# Substitutions in a nanobody designed against a Holliday junction resolvase

The target is a Holliday junction resolvase from Bacillales.

Target sequence: MKTILFEIMGEPVAQGRPRAGKTFTGKTVLYDPLKSRDFKQYVKLVASQNAPKELIKGPIYLFIDVYRSTPKVLQTKPKQALIENGELRPTSKPDVDNYVKGVKDGLNKIIWQDDSQVVELTVRKFYSLSPRVVVCIKY

Starting nanobody, numbered sequentially along the chain: QWQLVESGGGLVQAGGSLRLSCTASGFTVDTRQMGWYRQTAGNEREWVAFIYGQGNTHYADSVKGRFTISRDNAKNTVYLQMNSLKPEDTAVYYCAALFAEERGRSWGQGTPVTVSS

Modelled complex:
């Protein structure tokens, strides 16, 4: 079994509607719908830097760990200890499955041929002071 | 068991340069994502630069254009060339490796860098 493993640094962006209030002019406005699009393009960039020589043809076992920024109210020493051991986790939107679509769209046709090849999917949602997405692909 | 040993830190004047080294044992540096992070007192570790197993690199905005990550597979060593150093770059610098089993980072002991004004 082979493994591809990498991190996508920055705040994870769930696949979904653009947020209101970011419609002022410039690239920030373009990034609310374009934040999902920009995030997907960023996932594609990182994935292409980790792509196998040829697209994977067989079964894919996909693992995605989402590290959302820790809210300030949780940045106390006791709370940080619980976060670091995985016991205090995000229970608010975005839903954990909404992150999967953005990540998979960025991997499709770069790592594997078709999303239907994913036969097992594990996704987990965490807090971190280092927001990121960790992608592990076993084949 | 694996280890990461950082070296090359020290005191340097603003505008100066330093080269950090991270020598790995127990695994080869080209089989996984390697990186540099830094930490100031009372703050969280922040990422600085990654080098992926295939050799491509990625930098934090705060260091882009000034820092270069590289590796020498024969020496099993990852480097961070730091140019145009600023007092804000003062930190303990940590080498990190990404491991599948932890789905997270494993760290070296760190090497302190002080940039004086």
């Amino acid at each position: 079994m082979k493994t591809i493993l990498f991190e996508i640094m920055g705040e994870p962006v769930a696949q979904g509607r653009p947020r209101a209030g970011k419609t002022f002019t410039g690239k920030t406005v373009l990034y609310d719908p374009l934040k999902s699009r920009d995030f997907k393009q960023y996932v594609k960039l990182v994935a292409s830097q980790n792509a196998p020589k040829e697209l994977i043809k067989g079964p894919i076992y996909l693992f995605i760990d989402v590290y959302r920024s820790t809210p300030k109210v949780l940045q106390t020493k006791p709370k940080q200890a619980l976060i670091e051991n995985g016991e205090l986790r995000p229970t608010s939107k975005p839903d954990v499955d909404n992150y999967v679509k953005g990540v998979k769209d960025g991997l499709n046709k770069i790592i594997w041929q078709d999303d239907s090849q994913v036969v097992e999917l594990t996704v987990r949602k965490f807090y971190s002071l280092s927001p990121r997405v960790v992608v592990c692909i076993k084949y | 068991q694996w280890q990461l040993v950082e070296s090359g830190g020290g005191l340097v004047q603003a505008g100066g340069s330093l080269r950090l080294s991270c020598t790995a044992s127990g695994f080869t540096v080209d089989t996984r994502q390697m990186g540099w992070y830094r930490q100031t007192a009372g703050n969280e570790r922040e990422w600085v630069a990654f080098i992926y197993g295939q050799g491509n690199t990625h930098y934090a905005d705060s260091v882009k254009g000034r820092f270069t990550i590289s590796r020498d597979n024969a020496k099993n060593t990852v480097y961070l060339q730091m140019n145009s150093l600023k007092p804000e770059d003062t930190a303990v610098y940590y080498c990190a490796a990404l491991f599948a089993e932890e789905r997270g980072r494993s760290w070296g002991q760190g090497t302190p860098v002080t940039v004086s004004s």

The structures and outcomes described here are all computed, and none has been measured.

1. The substitution Q54H, in the nanobody's CDR2, is predicted to weaken binding. Q54 rests against target N50 and hydrogen-bonds to the backbone of target N50 and A51, where a helix gives way to a loop. The shorter, stiffer histidine may fit this site less well, but the variant cannot be placed reliably on the target. The starting design remains the running best.

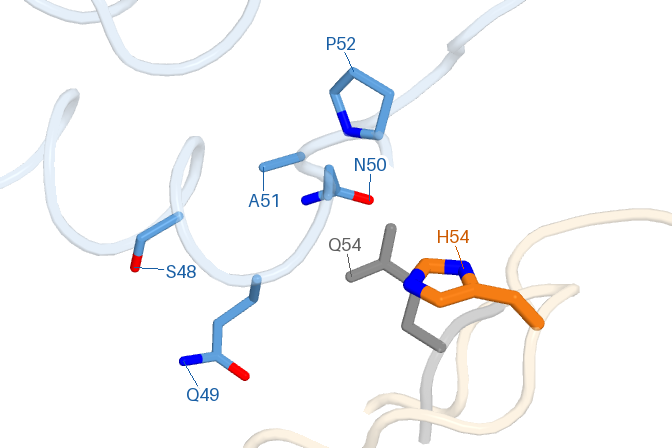
Q54H beside target Q49, N50 and A51, with the old side chain in gray, the new one in orange and target residues in blue. In every panel, a dashed line is a polar contact in that particular model; only those that persist from model to model count as bonds in the text.

2. F99L, in CDR3, gives a poorer predicted binder than the running best. F99 only grazes L5 on a target strand, and the position of the leucine variant is uncertain. So slight a contact does not explain the loss, and F99 is retained.

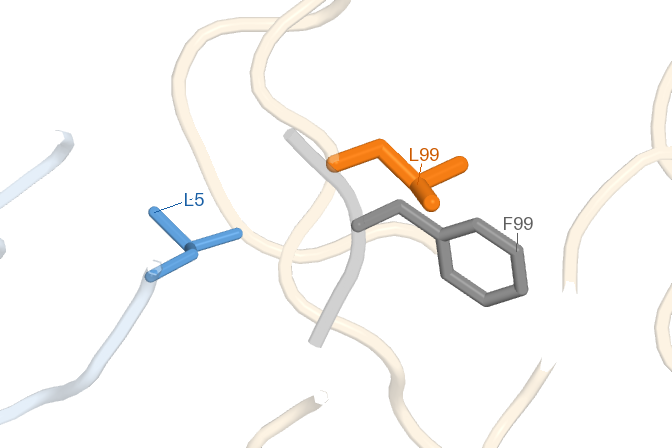
F99L beside target L5.

3. With N56G in CDR2, predicted affinity is far higher, and the variant becomes the running best. N56 lies against Q49 of the target helix, whereas glycine hardly reaches it. The backbone of neighbouring binder T57 gains a hydrogen bond to target Q49, while binder Q54 loses both of its bonds to the target backbone. Glycine has no side chain and unusual conformational freedom, which may let the loop settle more favorably against the helix.

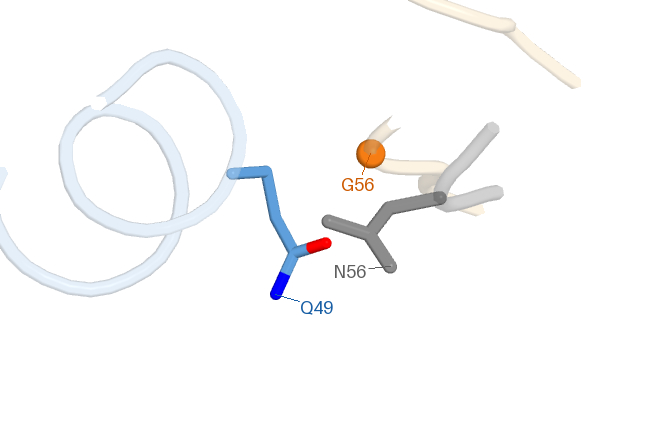
N56G beside target Q49.

4. The CDR2 substitution Y52S is predicted to be highly damaging and is not kept. Y52 spans target F6, on a strand, and Q49 and N50, on the helix. Serine touches and hydrogen-bonds to Q49 but reaches neither of the others. The nanobody shifts and gains some contacts, yet loses the hydrogen bonds from its Q33 and T57 to target E7 and Q49, respectively. A small polar group apparently cannot replace a ring that bridges two structural elements.

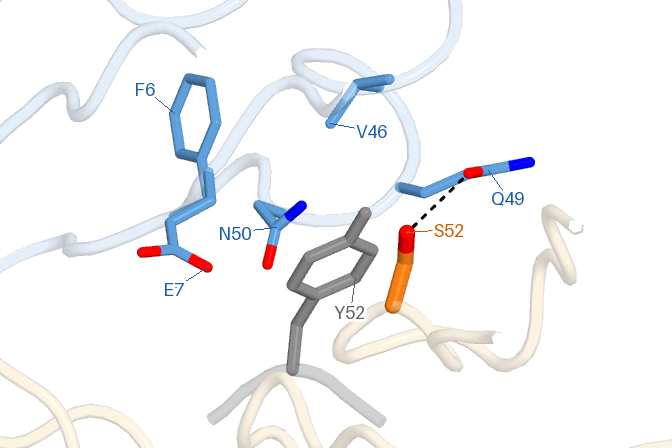
Y52S among target F6, E7, V46, Q49 and N50.

5. Predicted binding is far weaker with L98H, in CDR3. In the running best, L98 lies across L5, F6 and E7 of the target strand. The variant yields no dependable model of the complex, but a polar, planar histidine is plausibly a poor replacement for leucine on this partly hydrophobic surface.

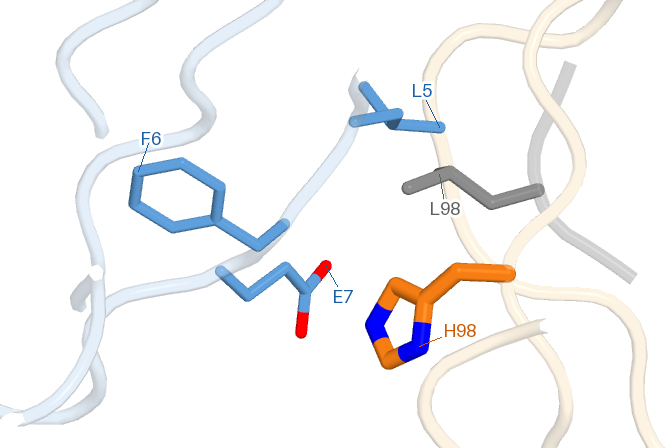
L98H beside target L5, F6 and E7.

6. L98V, at the same position, is predicted to bind far more weakly than the running best. Its contacts cannot be assigned with confidence. Valine is hydrophobic but shorter than leucine and branched nearer the backbone, so covering target L5, F6 and E7 seems to depend on reach and shape as well as hydrophobicity. L98 stays.

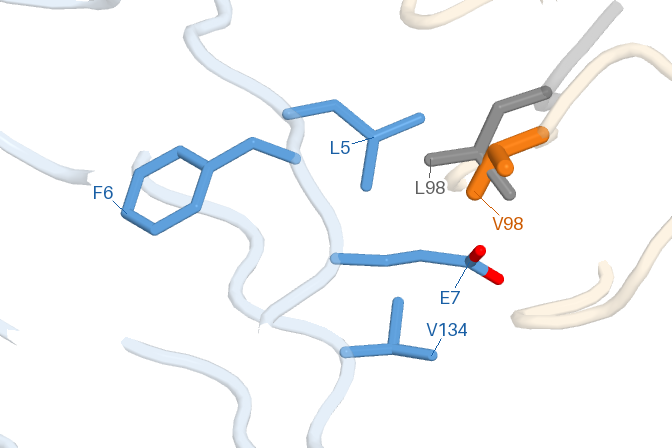
L98V with target L5, F6, E7 and V134.

7. This step combines Y52T in CDR2 with R103K in CDR3, and predicted affinity is far lower. Threonine removes the ring that contacts target F6, Q49 and N50, while lysine keeps a positive charge at a position close to the similarly charged target R124. No reliable binding geometry emerges. Step 4 makes the loss of tyrosine a likely contributor, but the two effects are not separated, and neither substitution is kept.

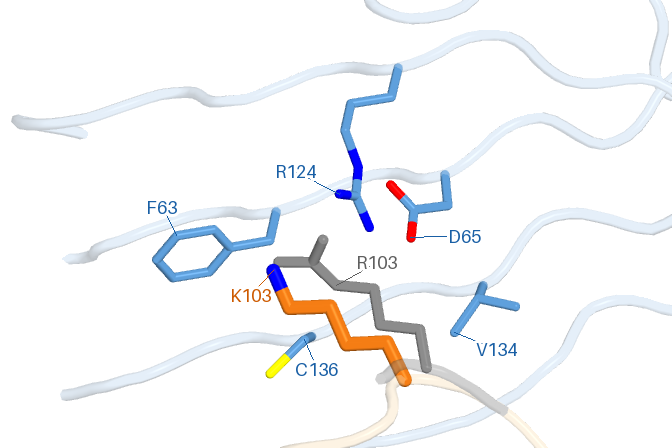
R103K among target F63, D65, R124, V134 and C136.

8. T31N, in CDR1, is predicted to be advantageous and joins N56G in the running best. Neither threonine nor asparagine makes a lasting contact with the target. Elsewhere, binder Q33 gains packing against target F6 and binder R103 against target C136, while framework Y37 loses its hydrogen bond to target E7. The benefit is presumably indirect, perhaps a small adjustment of the loops.

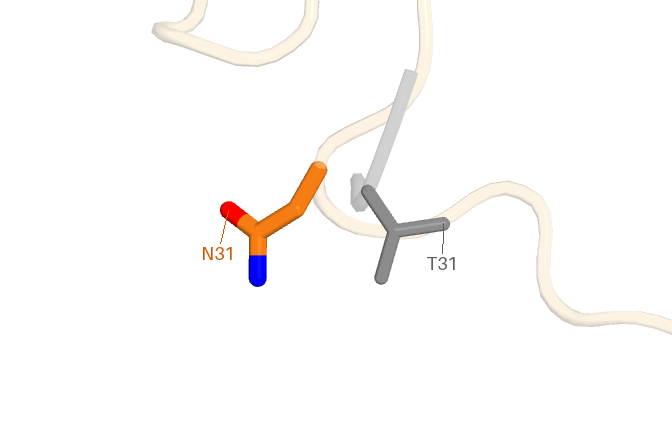
T31N, with no target residue near enough to be drawn.

9. F99R, in CDR3, leaves predicted binding essentially unchanged. Arginine, like phenylalanine, only brushes target L5. Binder R103 gains contacts with target L5 and V134, and binder R105 loses its packing against target E7. Position 99 thus appears not to require an aromatic ring, although the contacts do not show why arginine is tolerated when leucine is not. The running best keeps F99.

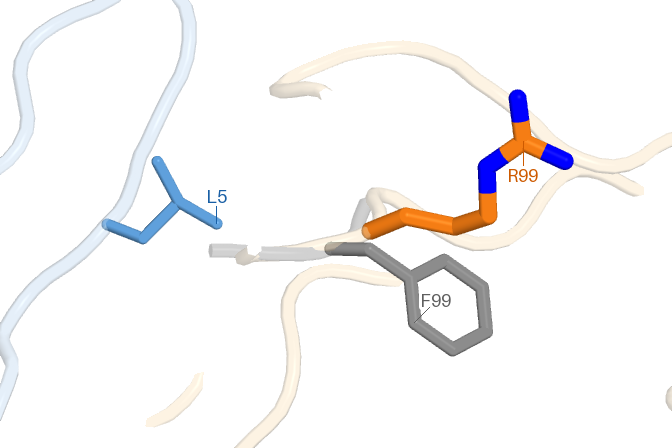
F99R beside target L5.

10. Together, Y52L in CDR2 and R105H in CDR3 make a far poorer predicted binder. In the running best, Y52 bridges the target's strand and helix, and R105 forms a salt bridge with target E7 while lying against both E7 and the positively charged target R132. Leucine lacks the ring, and histidine is shorter than arginine and mostly uncharged. Either could be responsible, and the modelled complex is too uncertain to help. Both are dropped.

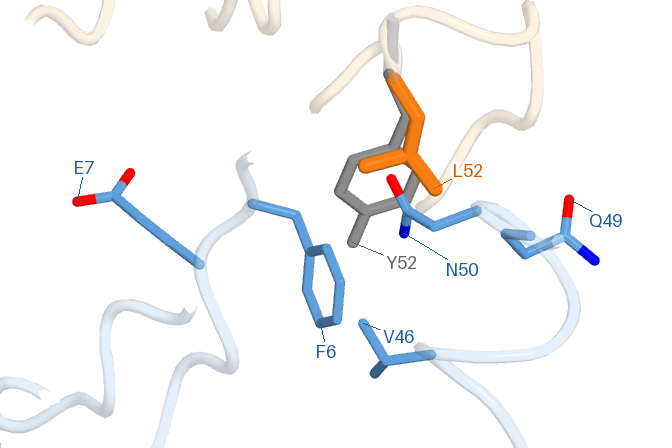
Y52L, with the variant laid onto the earlier design's pose, beside target F6, Q49 and N50.

11. The CDR1 substitution D30E is predicted to be tolerated, with no clear gain or loss. It lengthens the side chain by one methylene and preserves the charge, and neither residue engages the target consistently. The running best is unchanged.

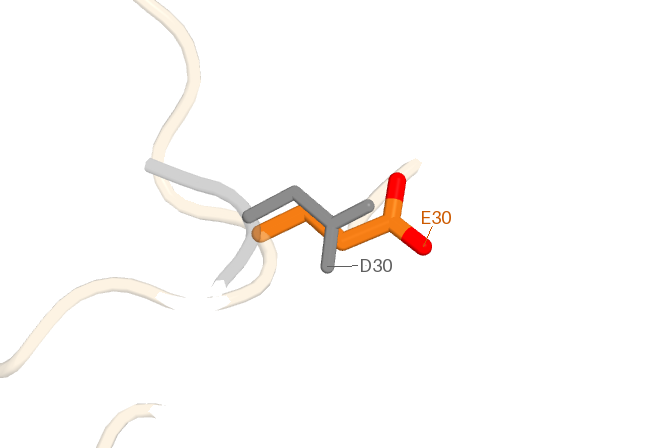
D30E, with no target residue within drawing distance.

12. Pairing L98N with R105K, both in CDR3, makes predicted binding far weaker. N98 still touches target L5, but exchanges leucine's packing against target F6 and E7 for a hydrogen bond to E7. K105 keeps the salt bridge to E7 and remains near the like charge of target R132, yet no longer packs against either. Polar contacts seem not to compensate for lost packing, although the share due to each substitution is unknown. Neither is carried forward.

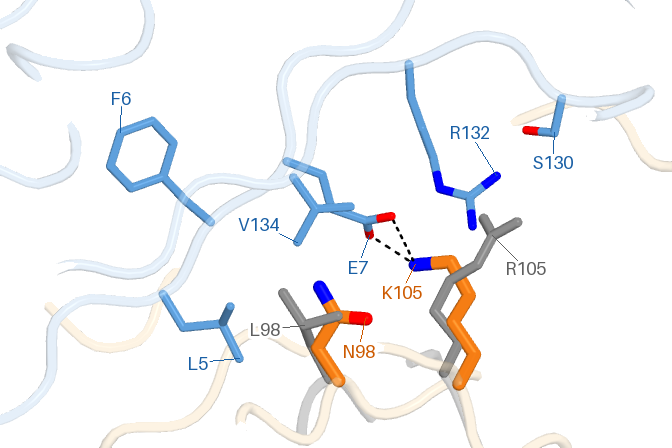
L98N and R105K with target L5, F6, E7 and R132.

13. R105F on its own lowers predicted affinity sharply. Phenylalanine offers a broad, flat surface but cannot reproduce arginine's salt bridge to target E7. The missing charge is a plausible cause, though the variant has no trustworthy placement in which to check this.

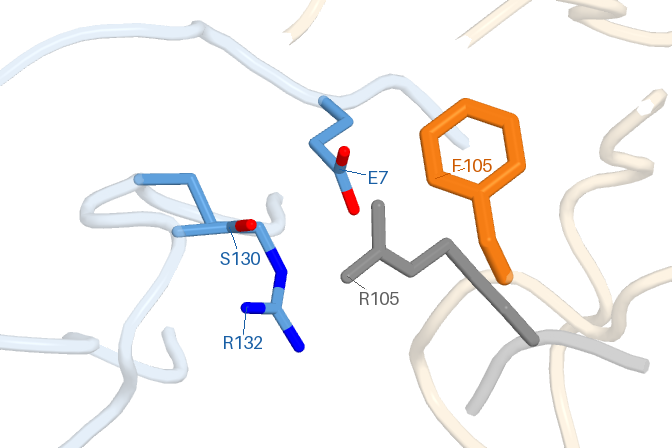
R105F beside target E7, S130 and R132.

14. With R105Y, the nanobody is predicted to bind far more weakly than the running best. Tyrosine lies against target E7 and hydrogen-bonds to it, but the salt bridge and the contact with target R132 are gone. Binder Q33 also loses its bond to the E7 side chain, while binder Y52 gains one to the E7 backbone. Taken with step 13, this suggests that pairing charges with E7 is worth more than relieving any repulsion from R132. R105 stays.

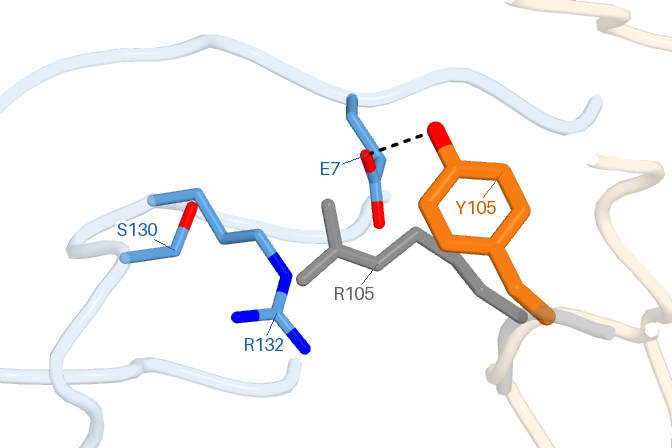
R105Y beside target E7, S130 and R132.

15. L98D, in CDR3, is predicted to be severely damaging and is discarded. No well-defined complex results. Aspartate would presumably give up leucine's packing along the target strand and bring a negative charge close to target E7. The packing argument also fits the histidine, valine and asparagine variants.

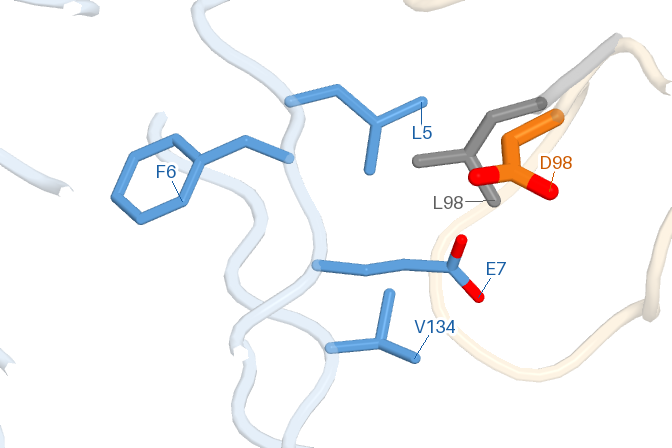
L98D, with the variant laid onto the earlier design's pose, beside target L5, F6 and E7.

16. Combining D30E in CDR1 with E102D in CDR3 gives a better predicted binder, and both enter the running best. Position 30 still has no persistent target contact. E102 has none either, whereas D102 just reaches target R124, a residue of opposite charge. Because D30E alone is neutral in step 11, the gain probably depends on E102D, by itself or in combination, but this marginal contact is at most a partial explanation.

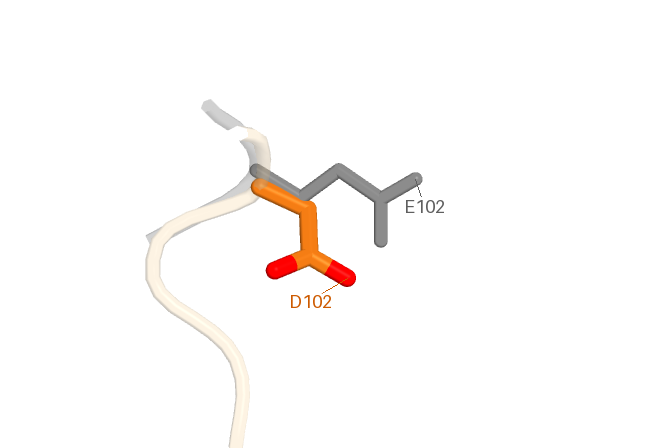
E102D, with no target residue close enough to be drawn.

17. Predicted affinity is far lower with G53N, in CDR2, and the running best stands. G53 has no stable target contact, whereas asparagine packs against target N50, hydrogen-bonds to it and adds backbone bonds to target Q49 and N50. Binder Y52 also gains contacts. However, binder G56 and T57 lose their backbone bonds to Q49, binder R105 loses packing against target E7, and framework E44 approaches the like charge of target E84. The new interactions appear to displace a more favorable arrangement.

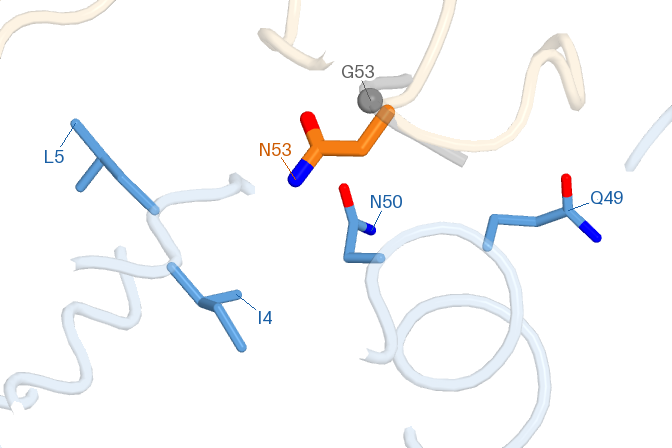
G53N, with the old binder laid onto the new pose, near target I4, L5, Q49 and N50.

18. The CDR2 variant Q54R is predicted to bind more weakly and is not kept. In the running best, Q54 contacts only target N50. Arginine extends along target Q49, N50 and A51, bonds to the backbone of target A51 and P52, and pairs its own backbone with that of Q49. As in step 17, binder G56 and T57 lose their bonds to Q49, and binder R105 its packing against target E7. These shared losses may outweigh the added contacts.

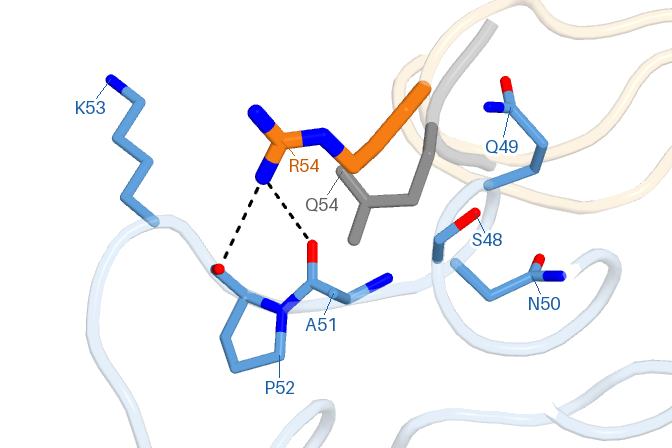
Q54R, with the old binder laid onto the new pose, beside target Q49, N50, A51 and P52.

The best design overall is that of step 16, carrying D30E, T31N, N56G and E102D. It is predicted to bind far more tightly than the starting nanobody, and its interface is modelled with confidence.

Final sequence: QWQLVESGGGLVQAGGSLRLSCTASGFTVENRQMGWYRQTAGNEREWVAFIYGQGGTHYADSVKGRFTISRDNAKNTVYLQMNSLKPEDTAVYYCAALFAEDRGRSWGQGTPVTVSS

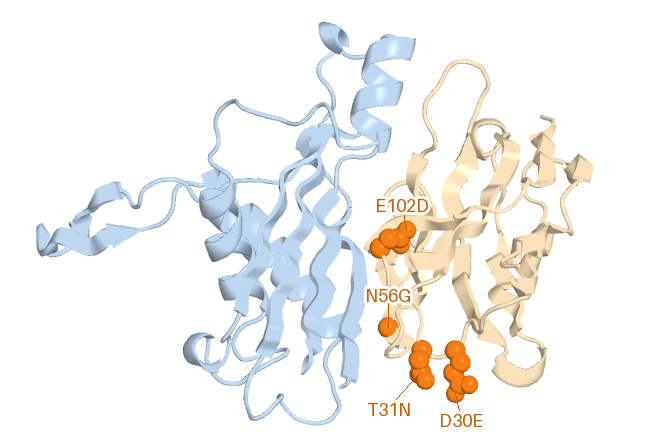
The whole final complex, with the target in pale blue, the binder in pale orange and side chains that differ from the start as orange spheres.

The predictions favor a binder that covers both the target strand from L5 to M9 and the helix bearing Q49 and N50. On the strand, they favor leucine at binder position 98 for packing and arginine at 105 for a salt bridge to target E7, to which binder Q33 also hydrogen-bonds. Tyrosine at 52 supplies a large ring linking strand and helix. On the helix, they favor glycine at binder positions 53 and 56 and glutamine at 54, with the backbone of G56 and T57 bonding to target Q49.

Other binder residues complete the modelled interface but are not varied individually: W47 and F50 cover target M9, H58 meets target Y42 and L45, and R103 pairs with target D65. At the periphery, the predictions favor binder N31 and the combination of E30 with D102, for reasons the contacts leave unclear. They disfavor smaller or polar residues at 98, loss of the ring at 52, neutral aromatics at 105, leucine at 99, and larger CDR2 side chains that gain contacts at the expense of the existing backbone bonds to target Q49.